The starting design is a 92-residue helical minibinder that rests two of its helices against a PepSY domain-containing protein from Nitrococcus mobilis.

Target sequence: MFAVMRNRFTGLALLLLGSLTHAEELDQDDARRLLEAGAIRPLSVILQTAQATRPGRVLEVELERESGQVIYEVEVIDRRGRIWELHIDAATGRLLRTEREK

Starting binder: EEEFSEEERERYALKLFATDMVEEGLKELFKELGIDDEELYEYYFHVNFLFFHKPLRRLLREGGSPESAKEFIREILAKARGDLRRRLRERR

In silico complex, binder last:
């Protein structure tokens, strides 16, 4: 009994420290506020970056904050059916990285 | 050779369907209301595409039908219509 309780507290502390690594999905109000403040680029700019990087159809777009940086995550399917995830700095529209998903 | 499961194909079709339906609906709504404001269109496309795509995906995954998905998108467009009409009235 006591060993389980002690492990739970130790595990909770480690989980809380892990959760402080800060990937946060932004909601509609956050995006609206950031757009109106000029803190992030419009989606059209982001999609232009994505098209220039991986021509294709956009499957999904998400907005996240990670360690203070706001990132667009853009999922694209190309003409060969390959699926790519692009991470684009929302403030600048600059491509940060590209990953093949499928 | 690309290996798509039936679930993956359905997920991709849903994402494309949602994008097309929201985009077409917003274009038609802006034309109907006589609004030729690219920044305002981008705002509504941004808001509706990014943040309604996930609830739609969840609806379909939880057993929703193609008809319920269309109704959900129509509801979103109806809310956008009401909001746009209010904004136009307030500018007078």
């Amino acid at each position: 009994m006591f060993a389980v309780m002690r492990n739970r507290f130790t595990g909770l502390a480690l989980l809380l420290l892990g959760s402080l690594t800060h990937a946060e999905e932004l909601d509609q109000d956050d995006a609206r506020r950031l757009l109106e403040a000029g803190a992030i680029r419009p989606l059209s700019v982001i999609l232009q970056t994505a098209q220039a990087t991986r021509p294709g159809r956009v499957l999904e777009v998400e907005l996240e904050r990670e360690s203070g940086q706001v990132i667009y995550e853009v999922e694209v399917i190309d003409r060969r059916g390959r699926i790519w995830e692009l991470h684009i700095d929302a403030a600048t529209g600059r491509l940060l990285r590209t990953e093949r998903e499928k | 050779e690309e290996e798509f499961s039936e679930e993956e194909r359905e997920r991709y079709a849903l994402k494309l369907f949602a994008t097309d339906m929201v985009e077409e609906g917003l274009k038609e709504l802006f034309k109907e209301l006589g609004i030729d404001d690219e920044e305002l269109y981008e705002y509504y496309f941004h808001v509706n595409f990014l943040f309604f795509h996930k609830p739609l995906r969840r609806l379909l995954r939880e057993g929703g039908s193609p008809e319920s998905a269309k109704e959900f998108i129509r509801e979103i467009l109806a809310k956008a219509r009401g909001d746009l009409r209010r904004r136009l009235r307030e500018r007078r």

The binder's first helix lies across the target's strands: Y12, K15 and L16 touch target L59, K15 forms salt bridges with target E60 and E75, and D20 pairs with target R57. The second helix sets Y43 against target R32, F45 and H46 against target L43, and F49 and L50 against target V61.

All structures here, and all gains, losses and neutral effects, are computational estimates rather than measurements. Each step applies its swaps to the parent, the best design so far. Residues belong to the binder unless marked as the target's.

## Step 1

Is binding to the target enhanced by E42R, Y43F and V47T together?

Prediction: No, computed binding is diminished, and the parent stays. In the parent, Y43 hydrogen-bonds to target R32, V47 rests on target Q28, and E42 grazes target L43 and S44. The variant cannot be placed reliably on the target, so its contacts cannot explain the loss.

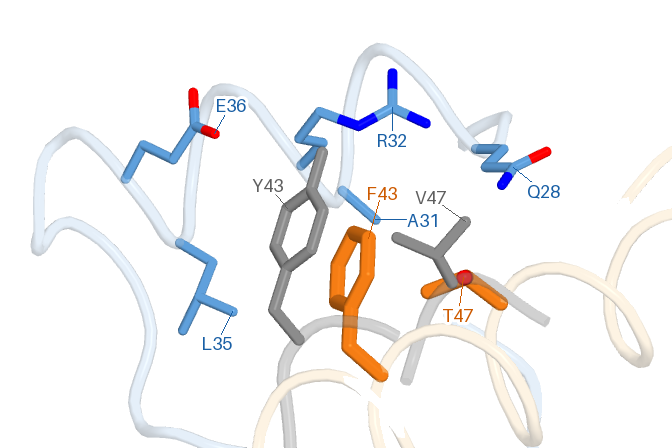
Y43F and V47T near target Q28 and R32, with old side chains gray, new ones orange and target residues blue. Throughout, dashed lines are the polar contacts of just the one model drawn; the discussion ignores those that don't recur across predictions.

## Step 2

How would you characterise the effect of L16A, T19F and E42D on binding?

Prediction: Highly favourable; modelled binding improves greatly, and all three swaps are kept. Where T19 only brushed target V58, F19 lies against target L47 and V58. D42 touches target P42 and hydrogen-bonds to target S44, while A16 keeps target R57 but loses L59. The added hydrophobic cover and the hydrogen bond may both contribute.

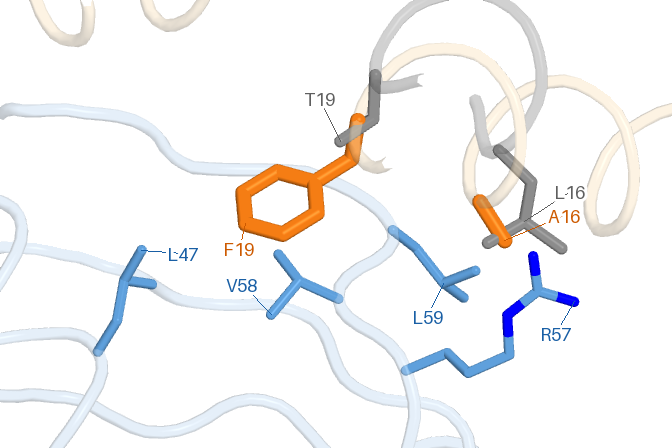
L16A and T19F beside target L47, R57, V58 and L59.

## Step 3

Would a variant with D20E and H46T be preferred over the parent?

Prediction: Yes, it is expected to bind far better and becomes the parent. E20 preserves the salt bridge to target R57. T46 gives up histidine's hydrogen bond to target Y72 and makes one to the backbone of target L43, still touching target L35 and P42. A compact hydroxyl-bearing residue may suit this spot, though neither swap is tested alone.

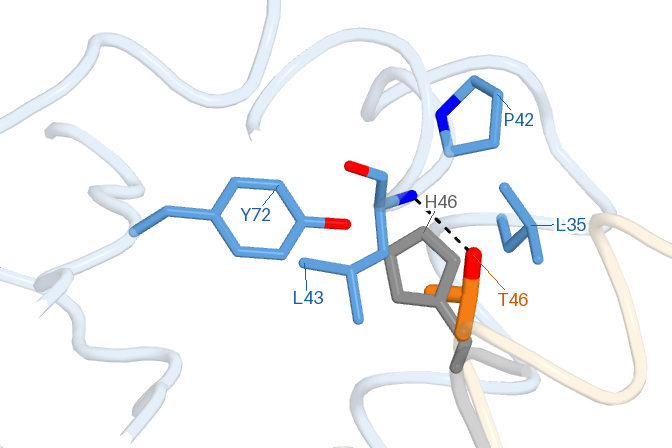
H46T among target L35, P42, L43 and Y72, with the old binder overlaid on the new pose.

## Step 4

What would you expect if E39V and F45V were applied?

Prediction: Expect weaker binding; neither swap is kept. Position 39 has no lasting target contact either way. F45 covers target L43, S44 and L47, whereas valine hardly reaches L43, so lost hydrophobic packing is the likelier cause.

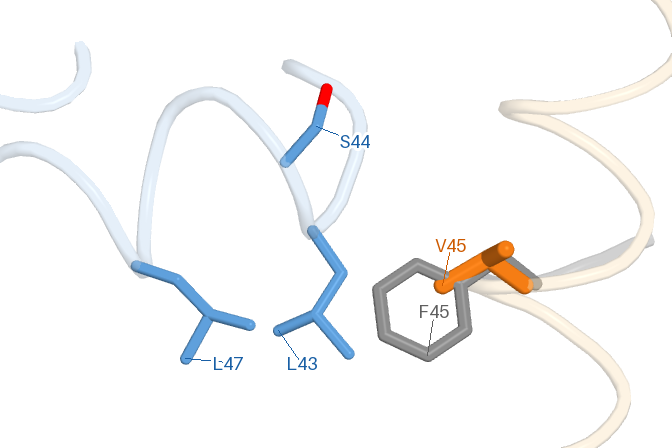
F45V facing target L43, S44 and L47.

## Step 5

Does combining E1S, D42Q, T46Y and R87L hurt or help binding?

Prediction: It hurts modelled binding badly, and the parent stands. Q42 loses the hydrogen bond to target S44. Y46 reaches target A31, I40, L63 and Y72 but loses the bond to the target's L43 backbone, and F45 parts from target L47. The bulky ring may displace the helix. S1 and L87 make no stable contact.

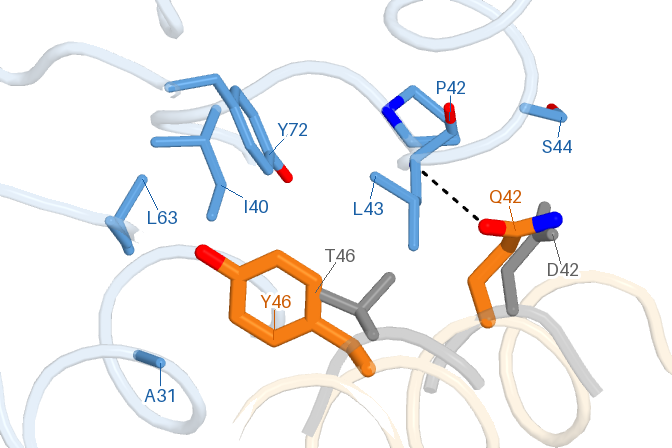
T46Y and D42Q amid target P42, L43, S44, L63 and Y72.

## Step 6

Do F19L and E20K together enhance binding?

Prediction: No, computed binding falls, and both are dropped. L19 retains target V58 but not L47, and K20 loses the salt bridge to target R57. Either the smaller hydrophobe or the reversed charge could matter, and a new contact between F4 and target I77 does not appear to compensate.

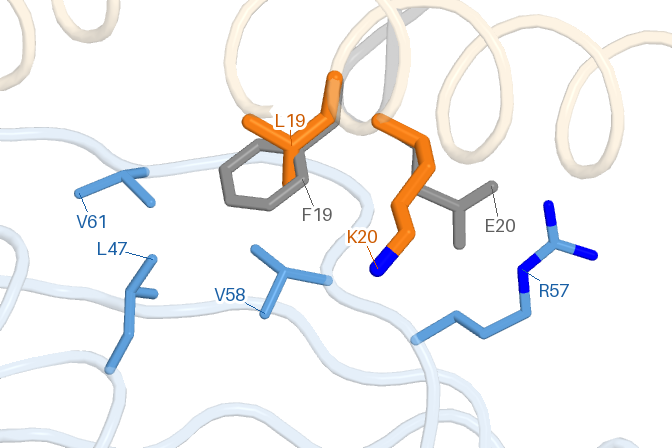
F19L and E20K near target L47, R57, V58 and V61.

## Step 7

What is the effect of L40F, Y43F and F45Y on binding?

Prediction: Unfavourable; modelled binding suffers, so the parent remains. F43 and Y45 touch the same target residues as their predecessors, position 40 stays off the interface, and K54 gains a salt bridge to target E60. These contacts do not account for the decline.

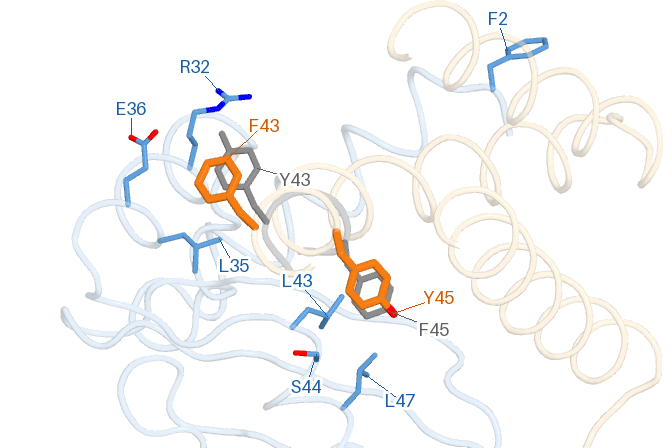
Y43F and F45Y alongside target R32, L35, E36, L43 and L47.

## Step 8

Would E1D, Y43F, F51D and H53G give a design preferable to the parent?

Prediction: No, the parent is expected to bind better and is retained. F51 spans target L26, D27, Q28 and A31, while D51 keeps only Q28. G53 loses a hydrogen bond to target E60, as does the V47 backbone to target Q28. F43 packs as before. Together the losses seem to outweigh a new salt bridge from D1 to target R80.

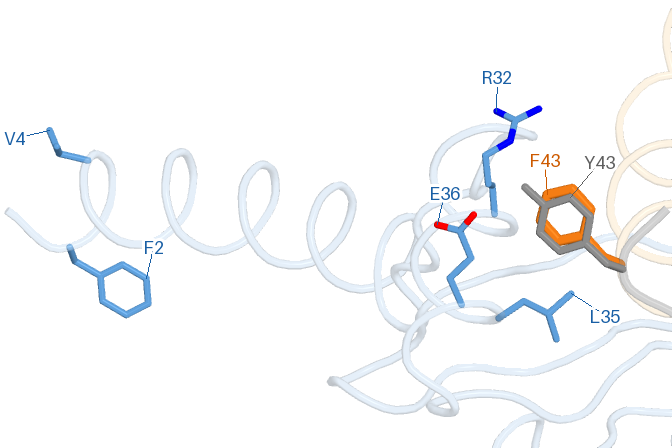
Y43F next to target R32, L35 and E36.

## Step 9

What should happen to binding with F19I, Y43G and R86F?

Prediction: Expect it to weaken; the parent is unchanged. I19 touches target V58 and L59 but, like leucine earlier, misses target L47. Glycine surrenders most of Y43's contact with target R32, L35 and E36, and V47's backbone bond to target Q28 disappears. Position 86 is outside the interface, so the two lost rings are the likelier causes.

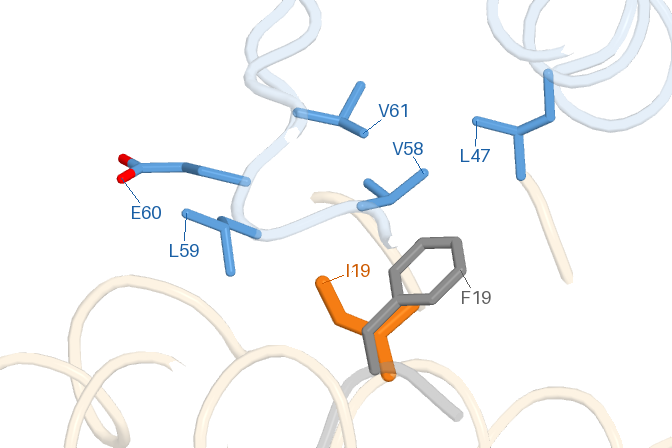
F19I beside target L47, V58 and L59.

## Step 10

Does the pair E1H and E20R hurt or help?

Prediction: Neither; computed binding is about the same, and the parent stays. H1 loses only a glancing contact with target R100. R20 loses the salt bridge to target R57, suggesting that this pairing adds little and that F19L was the costlier swap in step 6.

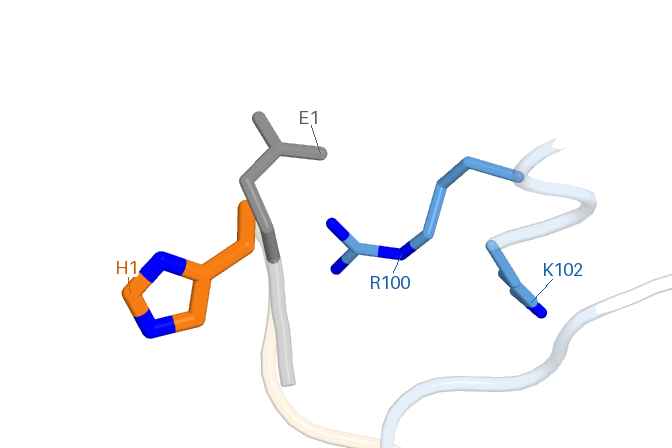
E1H with target R100 and K102.

## Step 11

Is binding enhanced in the K15M, F51I and K79Q variant?

Prediction: No, modelled binding is diminished, and the swaps are discarded. Uncharged M15 cannot replace lysine's salt bridges to target E60 and E75, and only skims target V58 and L59. I51 keeps just target Q28, and position 79 has no stable contact. Leaving two acids without their lysine is a plausible cost, though it is not isolated here.

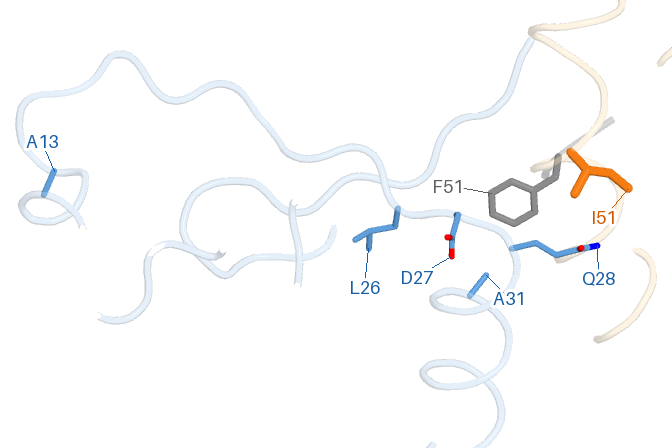
F51I near target L26, D27, Q28 and A31.

## Step 12

How would you characterise the combined effect of Y12R, F49A, F51A and D83E?

Prediction: Favourable; computed binding improves, making this the parent. The swapped positions gain no contacts: R12 keeps target I83 but loses L59, A49 scarcely reaches target L43 and V61, A51 touches only target Q28, and E83 is off the interface.

Elsewhere, F19 gains target L43 and T46 gains target Y72, while F4 leaves target I83 and V47 loses its backbone bond to target Q28. Removing bulk may let the helices settle differently, but no single swap can be credited. A ring at 51 is evidently dispensable in this combination.

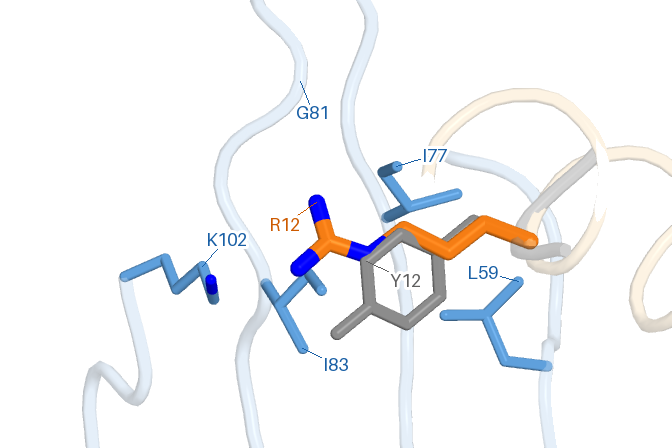
Y12R among target L59, I77 and I83.

## Step 13

Would a design carrying R12E, E20N and R57D be preferred over the parent?

Prediction: No; the two are expected to bind about equally, so the parent is kept. N20 loses the salt bridge to target R57, and binder D57 loses the one to target E60. Meanwhile E12 touches target L59 and I83, and E8 pairs with target K102. The lost bridges may be minor, or offset by these gains.

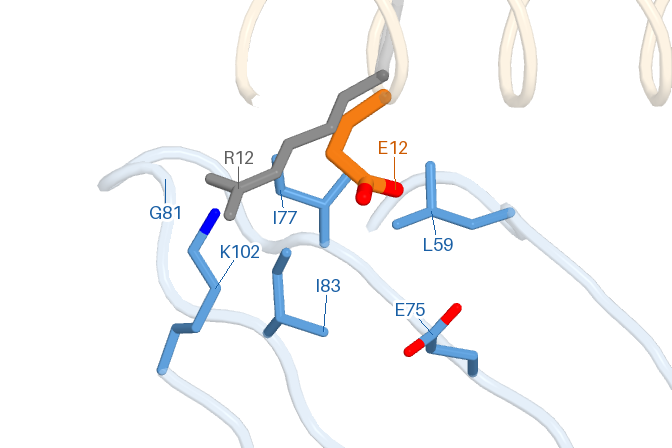
R12E near target L59, E75, I83 and K102.

## Step 14

What would you expect from E2P, K15H, Y43F and L50E?

Prediction: Expect much weaker binding; nothing carries forward. L50 nestles against target V61, E62, L63 and Y72, whereas E50 shifts to target D27 and A31 and hydrogen-bonds to the target's L63 backbone. H15 loses both salt bridges, F43 loses a hydrogen bond to target E36, and T46 leaves target Y72. Position 2 had little contact to lose. A charge at the largely hydrophobic site and the missing bridges are both plausible causes.

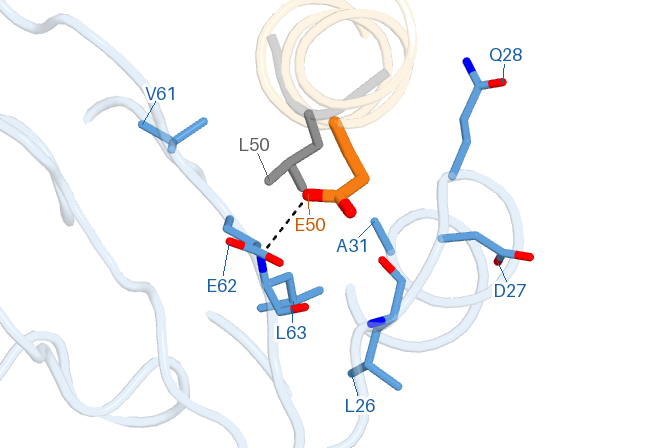
L50E amid target D27, A31, V61, E62 and L63.

## Step 15

Do E2F, F4E, L50Q and K54S together hurt or help?

Prediction: They hurt modelled binding, and the parent holds. Like glutamate, Q50 bonds to the target's L63 backbone but abandons target V61 and Y72, and T46 again loses target Y72. S54 reduces a salt bridge with target E25 to a hydrogen bond, and neither F2 nor E4 holds target K102. The recurring pattern suggests that a polar bond poorly replaces leucine's packing.

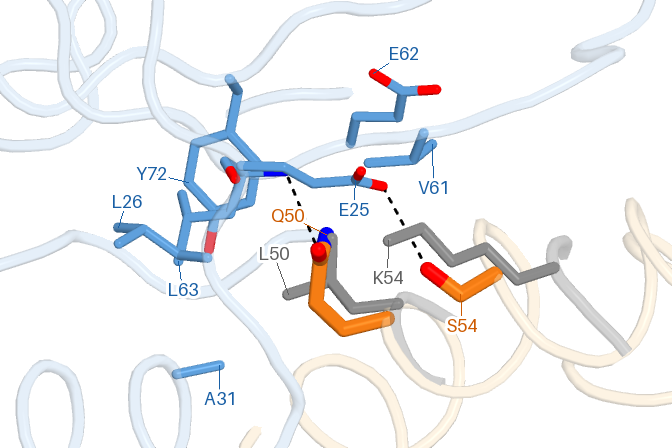
L50Q and K54S beside target E25, V61, L63 and Y72.

## Step 16

Is binding enhanced by K15R, Y43F and H53G?

Prediction: No, computed binding is essentially unaltered, and the parent stays. Unlike methionine or histidine, R15 keeps both bridges to target E60 and E75, consistent with a need for positive charge. It also touches target L59. F43 loses the hydrogen bond to target E36, and G53 gives up packing with target E60 and V61, apparently at little net cost.

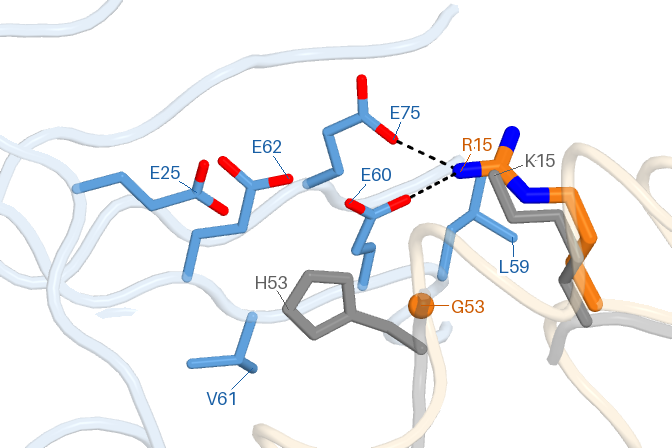
K15R and H53G near target L59, E60, V61 and E75.

## Step 17

What effect do E2N, E20R, Y43Q and V47T have on binding?

Prediction: Neutral; modelled binding is about the same, and no swap is adopted. R20 again forgoes target R57, and N2 has no lasting contact. Q43 only grazes target L35 and E36, while T47 keeps target R32 but loses Q28. This parent appears to manage without a ring at 43.

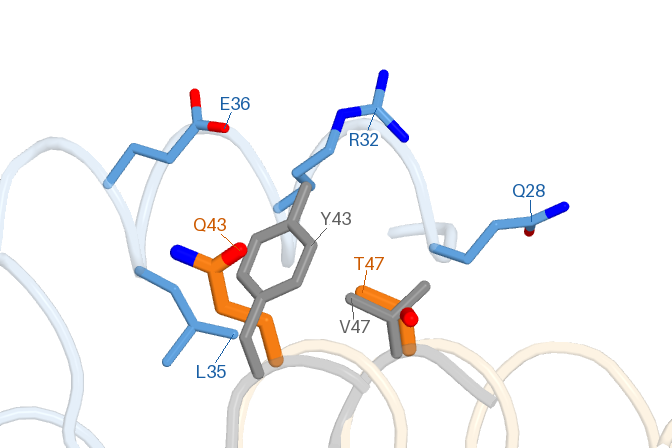
Y43Q and V47T facing target Q28, R32, L35 and E36.

## Step 18

Would the Y43W and F45I variant be preferred for engaging the target?

Prediction: No, the parent is expected to bind far better and remains in place. W43 still touches target R32 and L35 and hydrogen-bonds to target E36. I45 loses target L47 and hardly meets L43, while F19 leaves target V61 and T46 leaves target Y72. The resemblance to F45V suggests that these branched side chains lack the reach, although tryptophan's bulk may contribute.

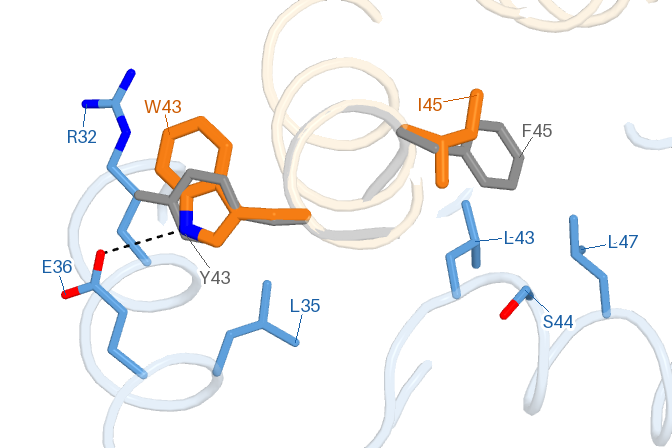
Y43W and F45I alongside target R32, E36, L43 and L47.

## Step 19

Does combining E3G and H53G hurt or help?

Prediction: Neither; computed binding is roughly unchanged, and the parent is retained. Position 3 has no stable contact in either form. G53 again sheds most of histidine's contact with target E60 and V61, supporting the inference that this side chain adds little here.

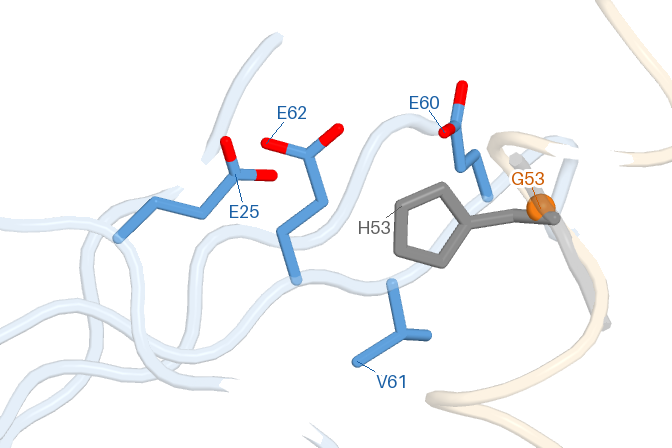
H53G beside target E60, V61 and E62.

## What the target favours

The best design comes from step 12 and carries Y12R, L16A, T19F, D20E, E42D, H46T, F49A, F51A and D83E. It is predicted to bind far better than the start, with a confidently modelled interface.

Final binder: EEEFSEEERERRALKAFAFEMVEEGLKELFKELGIDDEELYDYYFTVNALAFHKPLRRLLREGGSPESAKEFIREILAKARGELRRRLRERR

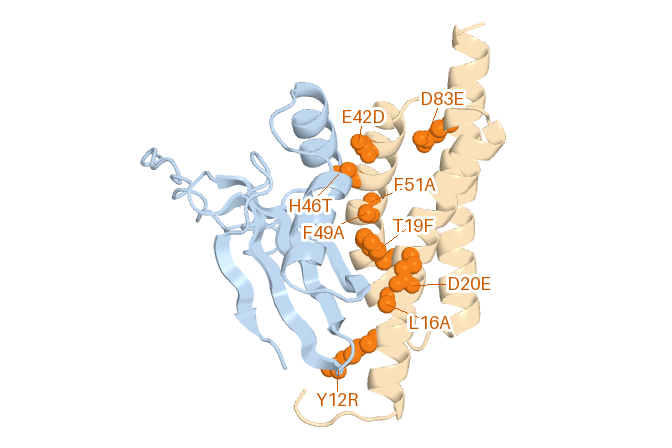
The final complex, with the target pale blue, the binder pale orange and side chains that differ from the start as orange spheres.

Because swaps come in groups, preferences at single positions are inferences. The predictions favour a hydrophobic centre: phenylalanine at 19 over target L43, L47, V58 and V61, phenylalanine at 45 on target L43 and L47, and leucine at 50 against target V61, L63 and Y72. Around it, they favour lysine or arginine at 15 to bridge target E60 and E75, and short hydrogen-bonding residues, with aspartate at 42 for target S44 and threonine at 46 for the target's L43 backbone.

Alanines at 49 and 51 fit the best design, so more contact is not always an advantage. The salt bridge at 20 and the side chain at 53 appear optional, and 43 can accept phenylalanine or glutamine in the final background. The predictions argue against trading the rings at 19 or 45 for smaller aliphatic groups, putting a polar or charged residue at 50, placing a bulky ring at 46, or removing the positive charge at 15.